Student: I'd like to understand what makes a binder better against a BrnA antitoxin family protein from Paracoccus cavernae.
The target, possibly one domain of the full protein, is: MKIAWDEPKRRANIGKHGFDFSDLTVEFFLSATIIRAHSERLAAIGTLKKGTVVTIYMELGTEALSVISLRSASKRRDKSMKEFDPKHATEHGYTREDWEAVDSRELTDAELSTARPFVAAFPEAAEKTRKSLGRPKAANPKVAVSLRLDPDVVEAFKRGGDGWQTRMNEALRKAAHLSTSSMSATRS
The starting minibinder, 87 residues long, is: QSPLQALQQSINAAIYGVESGEIPTSNPEELLAKLEKLLAEFLKDILEMGDDDDLEEQEQRIYDKYQAKFNEILEEILKGMAEKAAQ

Predicted complex (target, then binder):
Amino acid sequence: MKIAWDEPKRRANIGKHGFDFSDLTVEFFLSATIIRAHSERLAAIGTLKKGTVVTIYMELGTEALSVISLRSASKRRDKSMKEFDPKHATEHGYTREDWEAVDSRELTDAELSTARPFVAAFPEAAEKTRKSLGRPKAANPKVAVSLRLDPDVVEAFKRGGDGWQTRMNEALRKAAHLSTSSMSATRS
Amino acid sequence: QSPLQALQQSINAAIYGVESGEIPTSNPEELLAKLEKLLAEFLKDILEMGDDDDLEEQEQRIYDKYQAKFNEILEEILKGMAEKAAQ
């Protein structure tokens, strides 16, 4: 999977939203949630070092995408220049048209209802990309959860003897088609 | 990885597991609908977060709210798996 963009729009997006398209990686998209937007556009919601972001993009065939905009997921934290500044644009090599093209519109509730993980929405692209990256180091994260379990669920696992909590984790891994856990990461 | 990122990954993993058939359930369509609704609501609350001054508090409130809702669905999953293990 290749990530492409128009360079003047990258510079406009830095000015408008404070985010650089070049910070987007294939790993970002692998862990992102995808939303269908208007006009054949897609939104990807995920995390960069600066926080949770929304990137708007279009597919370029089956193996590439074109980034249209990138902003903070929180519109209050979207520290954009509120107005086009012709001096800044000239100094940084973009136009008013580029500034206007790096869209900041909100996603609607209808659009949000289409949300799906990238790996579910694009399974072939995800598998190809995962193979090209080799074994992801974050492939074995654990989530710390607090669960109120029904007594009959707990008793069913306890009837198998000691180690019932480990058996519960392994049962979840098997059902999710995950490898047996031998060296687990601690909770994040 | 932030707590919100970790929670998003867990919800995504559950959706994938149910959709692929790897999580055993008698009604995968109903379970997927619950998970997908949860994901959409979670993302909406993230998108509506306010000013940086209270960001950590807002993130904690979102985490607590959606972790609790996700735990309810996880109990449903574990119950189905425990019933299968008892057979």
How does that starting design sit?

Tutor: First, a caution: every structure and every binding outcome we discuss comes from a structure prediction model, not from an experiment. Whether any of these designs really binds is unknown.

In the model, the binder's three helices all touch the target. On helix 1, the side chain of Q8 hydrogen-bonds to the target's T33 and to the backbone of I45, Q9 reaches the backbone of S31, and E19 forms a salt bridge with R116. On helix 2, L39 and L43 lie against T33, L47 covers A73 and L112, and K44 pairs with D109. Helix 3 adds L55 against R77, N71 hydrogen-bonded to the backbone of S146, and a run of mostly greasy contacts further along.

Student: The first change is A40P, on helix 2. A40 only grazes the target's L112 and S113. What does proline do there?

Tutor: A40P is expected to be a stronger binder, so it becomes the baseline. P40 now rests firmly against L112 and S113, where alanine made only light contact. Q9 loses its hydrogen bond to the backbone of S31, yet the prediction still improves. A likely reason is that proline offers more nonpolar surface than alanine beside L112.

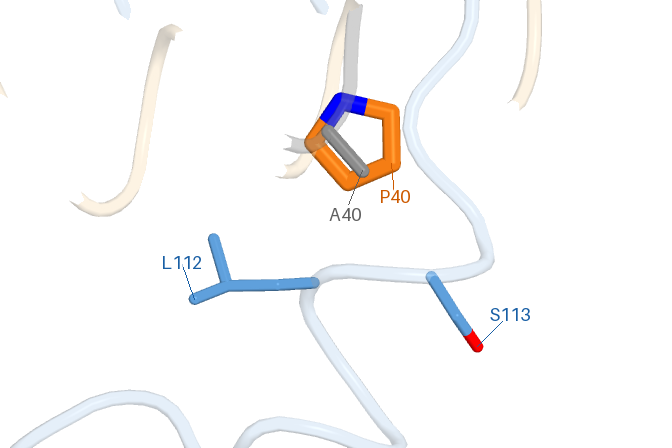
Close-up of A40P, with the old side chain in gray, the new one in orange and the target's L112 and S113 in blue. Each close-up shows one of several predicted models, with close polar atoms joined by dashes; the text goes by what most predictions agree on, which may be fewer bonds.

Student: Next come two changes together, E19A + L55A. E19 is on helix 1 and L55 on helix 3. How does the pair fare?

Tutor: Predicted affinity falls, and the baseline stays as it is. E19 holds a salt bridge with the target's R116, and A19 has no lasting contact at all. The pose shifts, and the binder's E36 moves against R116, which doesn't rescue the result. In this baseline, position 55 has no steady contact with either side chain. Losing the negative charge opposite R116 may be what hurts, but the two changes were never separated.

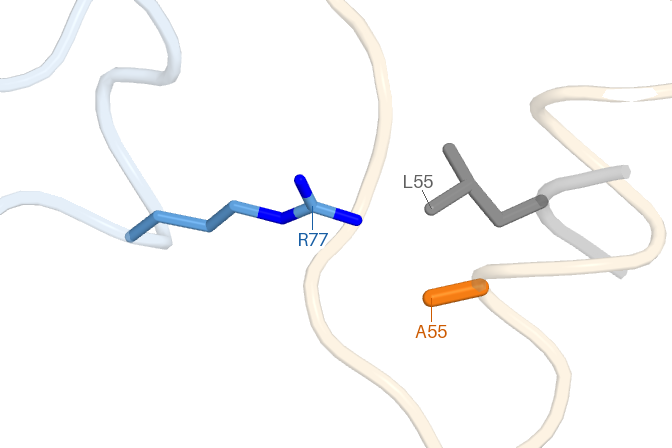
Close-up of L55A, with the target's R77 drawn.

Student: Then L74V, a small trim on helix 3. L74 sits against the target's V145. Does the lost bulk matter?

Tutor: Hardly: the calculation puts it level with the baseline, which is kept. V74 is shorter and no longer holds a steady contact with V145, and the pose shifts a little. The contact seems to contribute little, since giving it up costs nothing noticeable.

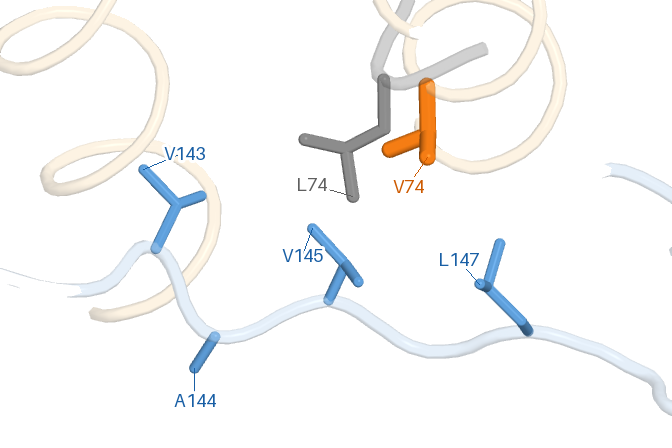
Close-up of L74V, with the target's V143, A144, V145 and L147 drawn.

Student: The next round is L47R + M81E. L47 is on helix 2, against the target's I45, A73 and L112. M81, on helix 3, has no steady contact. Both swap a greasy residue for a charged one.

Tutor: This pair is predicted to strengthen binding, and it becomes the baseline. R47 forms a salt bridge with the target's D109, its side chain hydrogen-bonds to the backbone of L107, and it still lies against L112. The backbones of R47 and K75 also hydrogen-bond to each other. There is a price: L43 lets go of T33, and K44 loses its own salt bridge with D109. E81 touches nothing steadily, just like M81. A positive side chain near acidic D109 is a plausible source of the gain, though this round alone can't assign it.

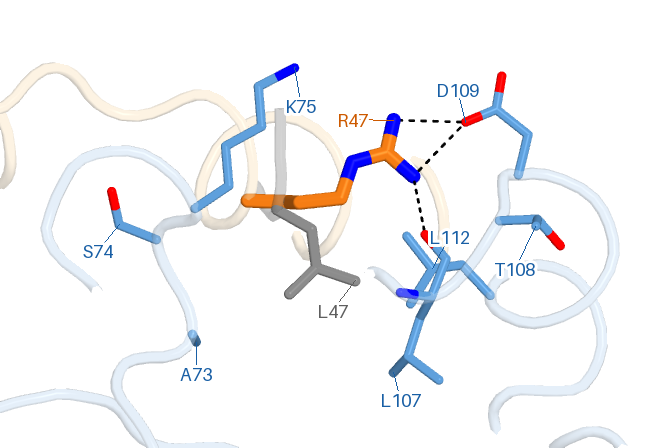
Close-up of L47R, with the target's A73, S74, K75, L107, T108, D109 and L112 drawn.

Student: Now L55E + N71D, both on helix 3. L55 rests on the target's R77, while N71 hydrogen-bonds to the backbone of S146 and touches L147.

Tutor: The calculation favors this pair, and it is carried forward as the baseline. E55 stays against R77, and in the shifted pose E59 forms a salt bridge with R77 while M49 leans on it too. D71, by contrast, loses everything N71 had. More negative charge around R77 fits the improvement, but since the changes came together, neither can claim it.

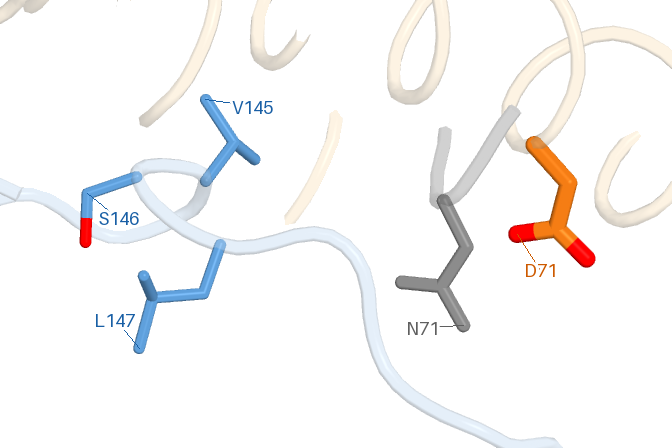
Close-up of N71D, with the target's V145, S146 and L147 drawn.

Student: E22K + E81L follows. E22, in the loop after helix 1, lies against the target's P141. E81 just brushes S146.

Tutor: Predicted affinity is about unchanged, and the baseline stands. K22 leaves P141 and merely skims L178, while L81 settles on A175. One contact fades and another appears, so the two effects may be small or may cancel; this round can't say which.

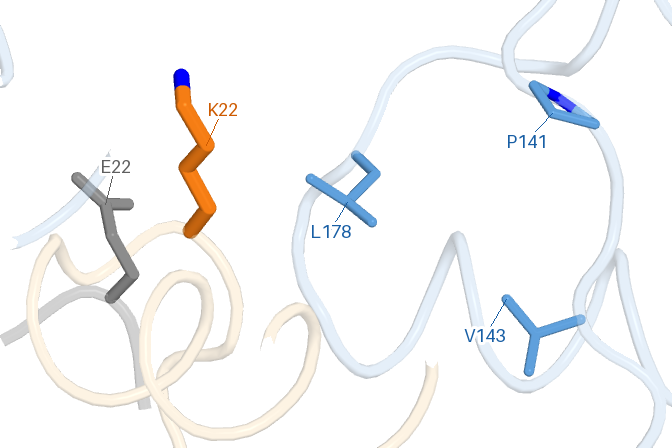
Close-up of E22K, with the target's P141, V143 and L178 drawn.

Student: Next is A14M + R47I. A14, on helix 1, has no steady contact. What about R47 in the current baseline?

Tutor: The pair is expected to be a weaker binder, so it is dropped. In this baseline R47 forms salt bridges with both E106 and D109 of the target, and its side chain hydrogen-bonds to the backbone of L107. I47 keeps the backbone hydrogen bonding with K75 and the contact with L112, but none of those charged or polar side-chain links. M14 still touches nothing steadily. E55 does gain a salt bridge with R77, which isn't enough to compensate. An uncharged side chain can't pair with two acids, and that probably matters here.

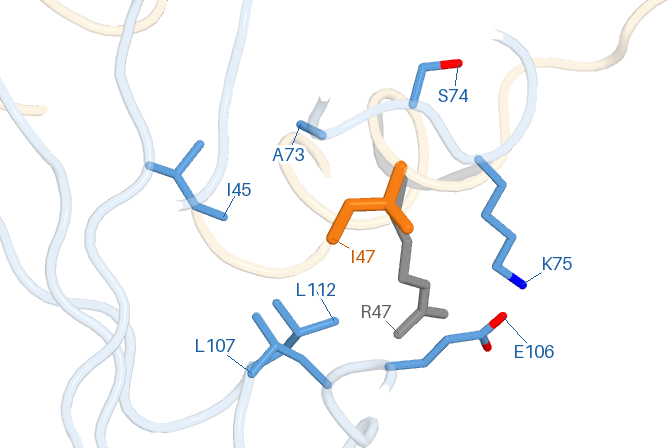
Close-up of R47I, with the target's I45, A73, S74, K75, E106, L107 and L112 drawn.

Student: E48S is a single change near the end of helix 2. E48 has a salt bridge with the target's K75 but also sits close to E106, another acid.

Tutor: The prediction barely moves, and the baseline is retained. S48 makes no steady contact, so the attraction to K75 goes, but so does the repulsion from E106. Those two losses may roughly offset each other.

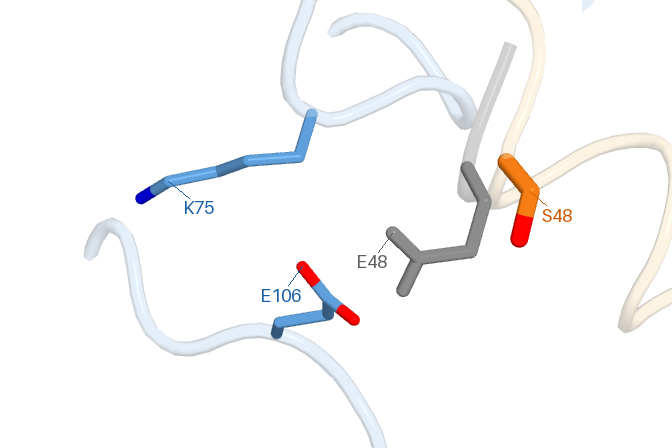
Close-up of E48S, with the target's K75 and E106 drawn.

Student: Then P40T + L43T, both on helix 2. P40 covers the target's L112 and S113, and L43 sits on I45.

Tutor: This pair is predicted to weaken binding, and the baseline holds. T40 keeps its contact with L112 and S113 and even adds a side-chain hydrogen bond to the backbone of L112. T43 is different: it only grazes T33, I35, I45 and L112. L39 also moves against R116. The smaller, more polar side chain at 43 is the likelier weak point, but that remains a guess without the separate changes.

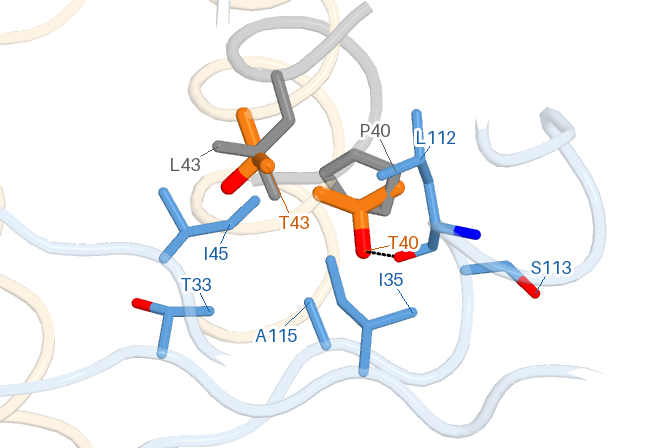
Close-up of P40T + L43T, with the target's T33, I35, I45, L112, S113 and A115 drawn.

Student: Back to position 48, now with E48P. Does proline behave like serine did?

Tutor: No, the calculation disfavors it, and the baseline is kept. P48 packs against the target's I45 and L112, and the pose shifts. Q5 trades T47 for T52, and Q9 regains the backbone of S31 while N12 loses it. P40 also comes away from L112. Since serine gives up the same charge at little cost, the missing salt bridge is unlikely to be the main problem. Something specific to proline, perhaps its stiff ring, may be.

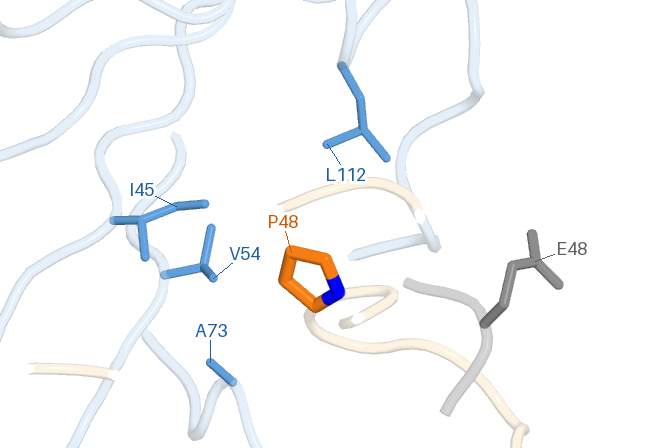
Close-up of E48P, with the old binder laid onto the new pose and the target's I45, V54, A73 and L112 drawn.

Student: I46V + D51L is next. I46, on helix 2, touches the target's T52 and A73. D51, in the following loop, lies against R76 and R77.

Tutor: Predicted affinity falls, and the baseline remains. V46 is smaller and keeps T52 but loses A73. L51 still lies against both arginines, only without the negative charge that suits them. Either loss could contribute, and the round doesn't tell them apart.

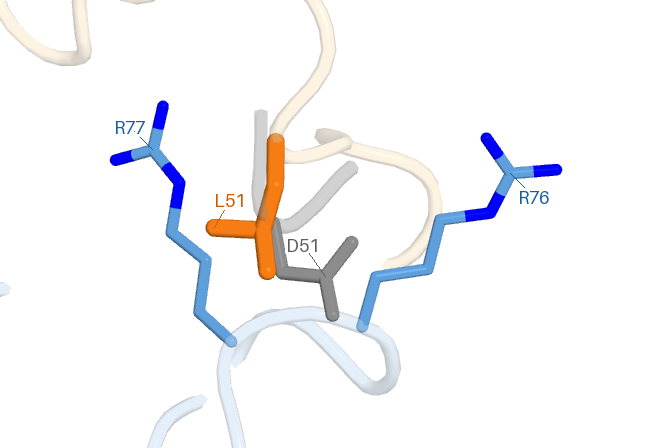
Close-up of D51L, with the target's R76 and R77 drawn.

Student: Now R47L alone, which puts the original leucine back at that position.

Tutor: It is expected to be a weaker binder, and R47 stays. L47 packs on the target's I45, A73 and L112, but the salt bridges with E106 and D109 disappear, along with the hydrogen bonds to L107 and K75. The pose shifts, E55 gains a salt bridge with R77, and M49 and D51 move off R77. Because this is a single change, it supports the arginine itself: greasy contact doesn't seem to replace charge pairing here.

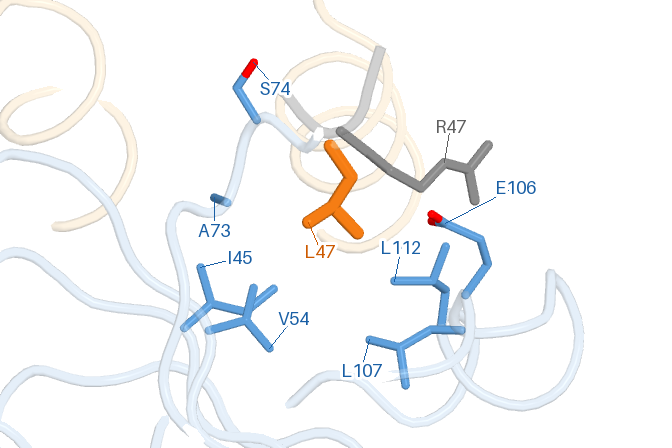
Close-up of R47L, with the target's I45, V54, A73, S74, E106, L107 and L112 drawn.

Student: The same position again, with R47W. Tryptophan is large and can still hydrogen-bond.

Tutor: It is predicted to weaken binding by a wide margin, so the baseline is unchanged. W47 makes plenty of contact: it covers the target's A73, S74, K75 and E106 and hydrogen-bonds to E106. Yet it carries no positive charge, and its neighbors suffer. I46 leaves T52, G50 loses its backbone hydrogen bond to R77, and D51 leaves R77. Its bulk probably disturbs the surrounding fit.

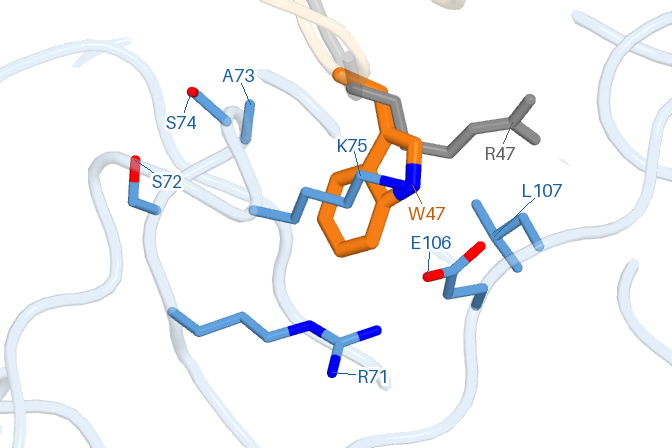
Close-up of R47W, with the target's R71, S72, A73, S74, K75, E106 and L107 drawn.

Student: Next, I23F + I46M. I23, in the loop after helix 1, only skims the target's V143 and V145.

Tutor: The calculation strongly disfavors this pair, and the baseline stays. F23 has no steady contact. M46 keeps T52 but, like valine, loses A73. The pose shifts and N12 gives up the backbone of S31, while E55 gains a salt bridge with R77. These modest losses don't fully explain so large a drop, and the changes weren't tested apart.

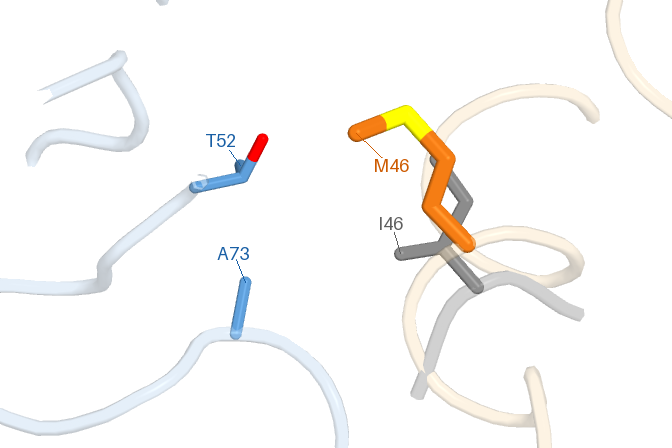
Close-up of I46M, with the target's T52 and A73 drawn.

Student: And E22Q, which removes the charge at 22 but keeps the size?

Tutor: It comes out roughly even with the baseline, which is not replaced. Q22 lightly touches a stretch of the target from K137 to P141, and S10 gains a side-chain hydrogen bond to the backbone of A144. The charge at 22 appears to matter little.

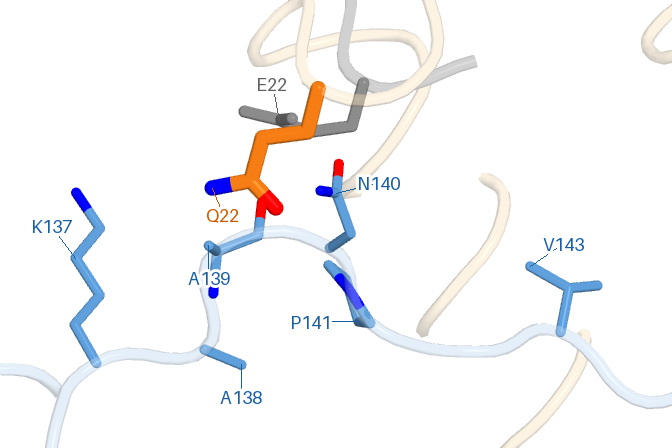
Close-up of E22Q, with the target's K137, A138, A139, N140, P141 and V143 drawn.

Student: So which design is best overall?

Tutor: The baseline set by L55E + N71D. It carries A40P, L47R, M81E, L55E and N71D, and is predicted to bind far more strongly than the starting design.
The final sequence is: QSPLQALQQSINAAIYGVESGEIPTSNPEELLAKLEKLLPEFLKDIREMGDDDDEEEQEQRIYDKYQAKFDEILEEILKGEAEKAAQ

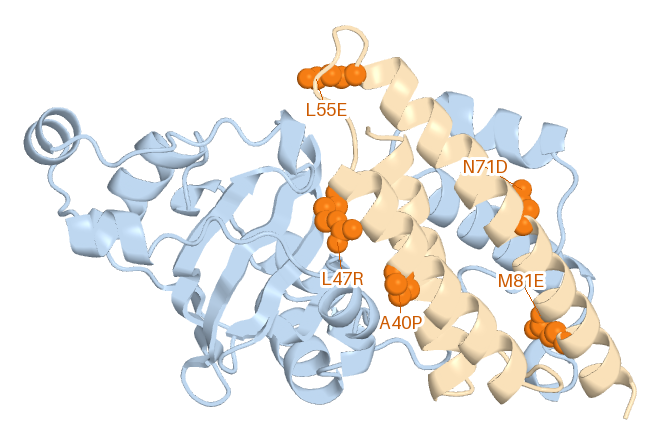
The whole final complex, with the target in pale blue, the binder in pale orange and the side chains that differ from the start as orange spheres.

Student: What, then, does this target want from a binder?

Tutor: The predictions favor a helix 2 that mixes charge with grease. Position 47 is the clearest case: it wants arginine, facing the target's E106 and D109. Isoleucine, leucine and tryptophan all do worse there, two of them as single changes. Position 40 favors proline over alanine against L112 and S113. Leucine at 43 and isoleucine at 46 look worth keeping for their nonpolar contacts, though every change there came with a partner.

Around the target's R76 and R77, acidic side chains look suitable: D51, E55 and E59. E19 likewise suits R116. The evidence for 19, 51 and 55 comes only from paired changes, and 59 was never varied.

Some places are forgiving. Position 22 accepts glutamine, and lysine in a pair; 74 accepts valine; 48 accepts serine but not proline. What to avoid is trading R47 for a greasy or bulky residue, or counting contacts as if each were worth the same. W47 touches a great deal and is still predicted to be much worse.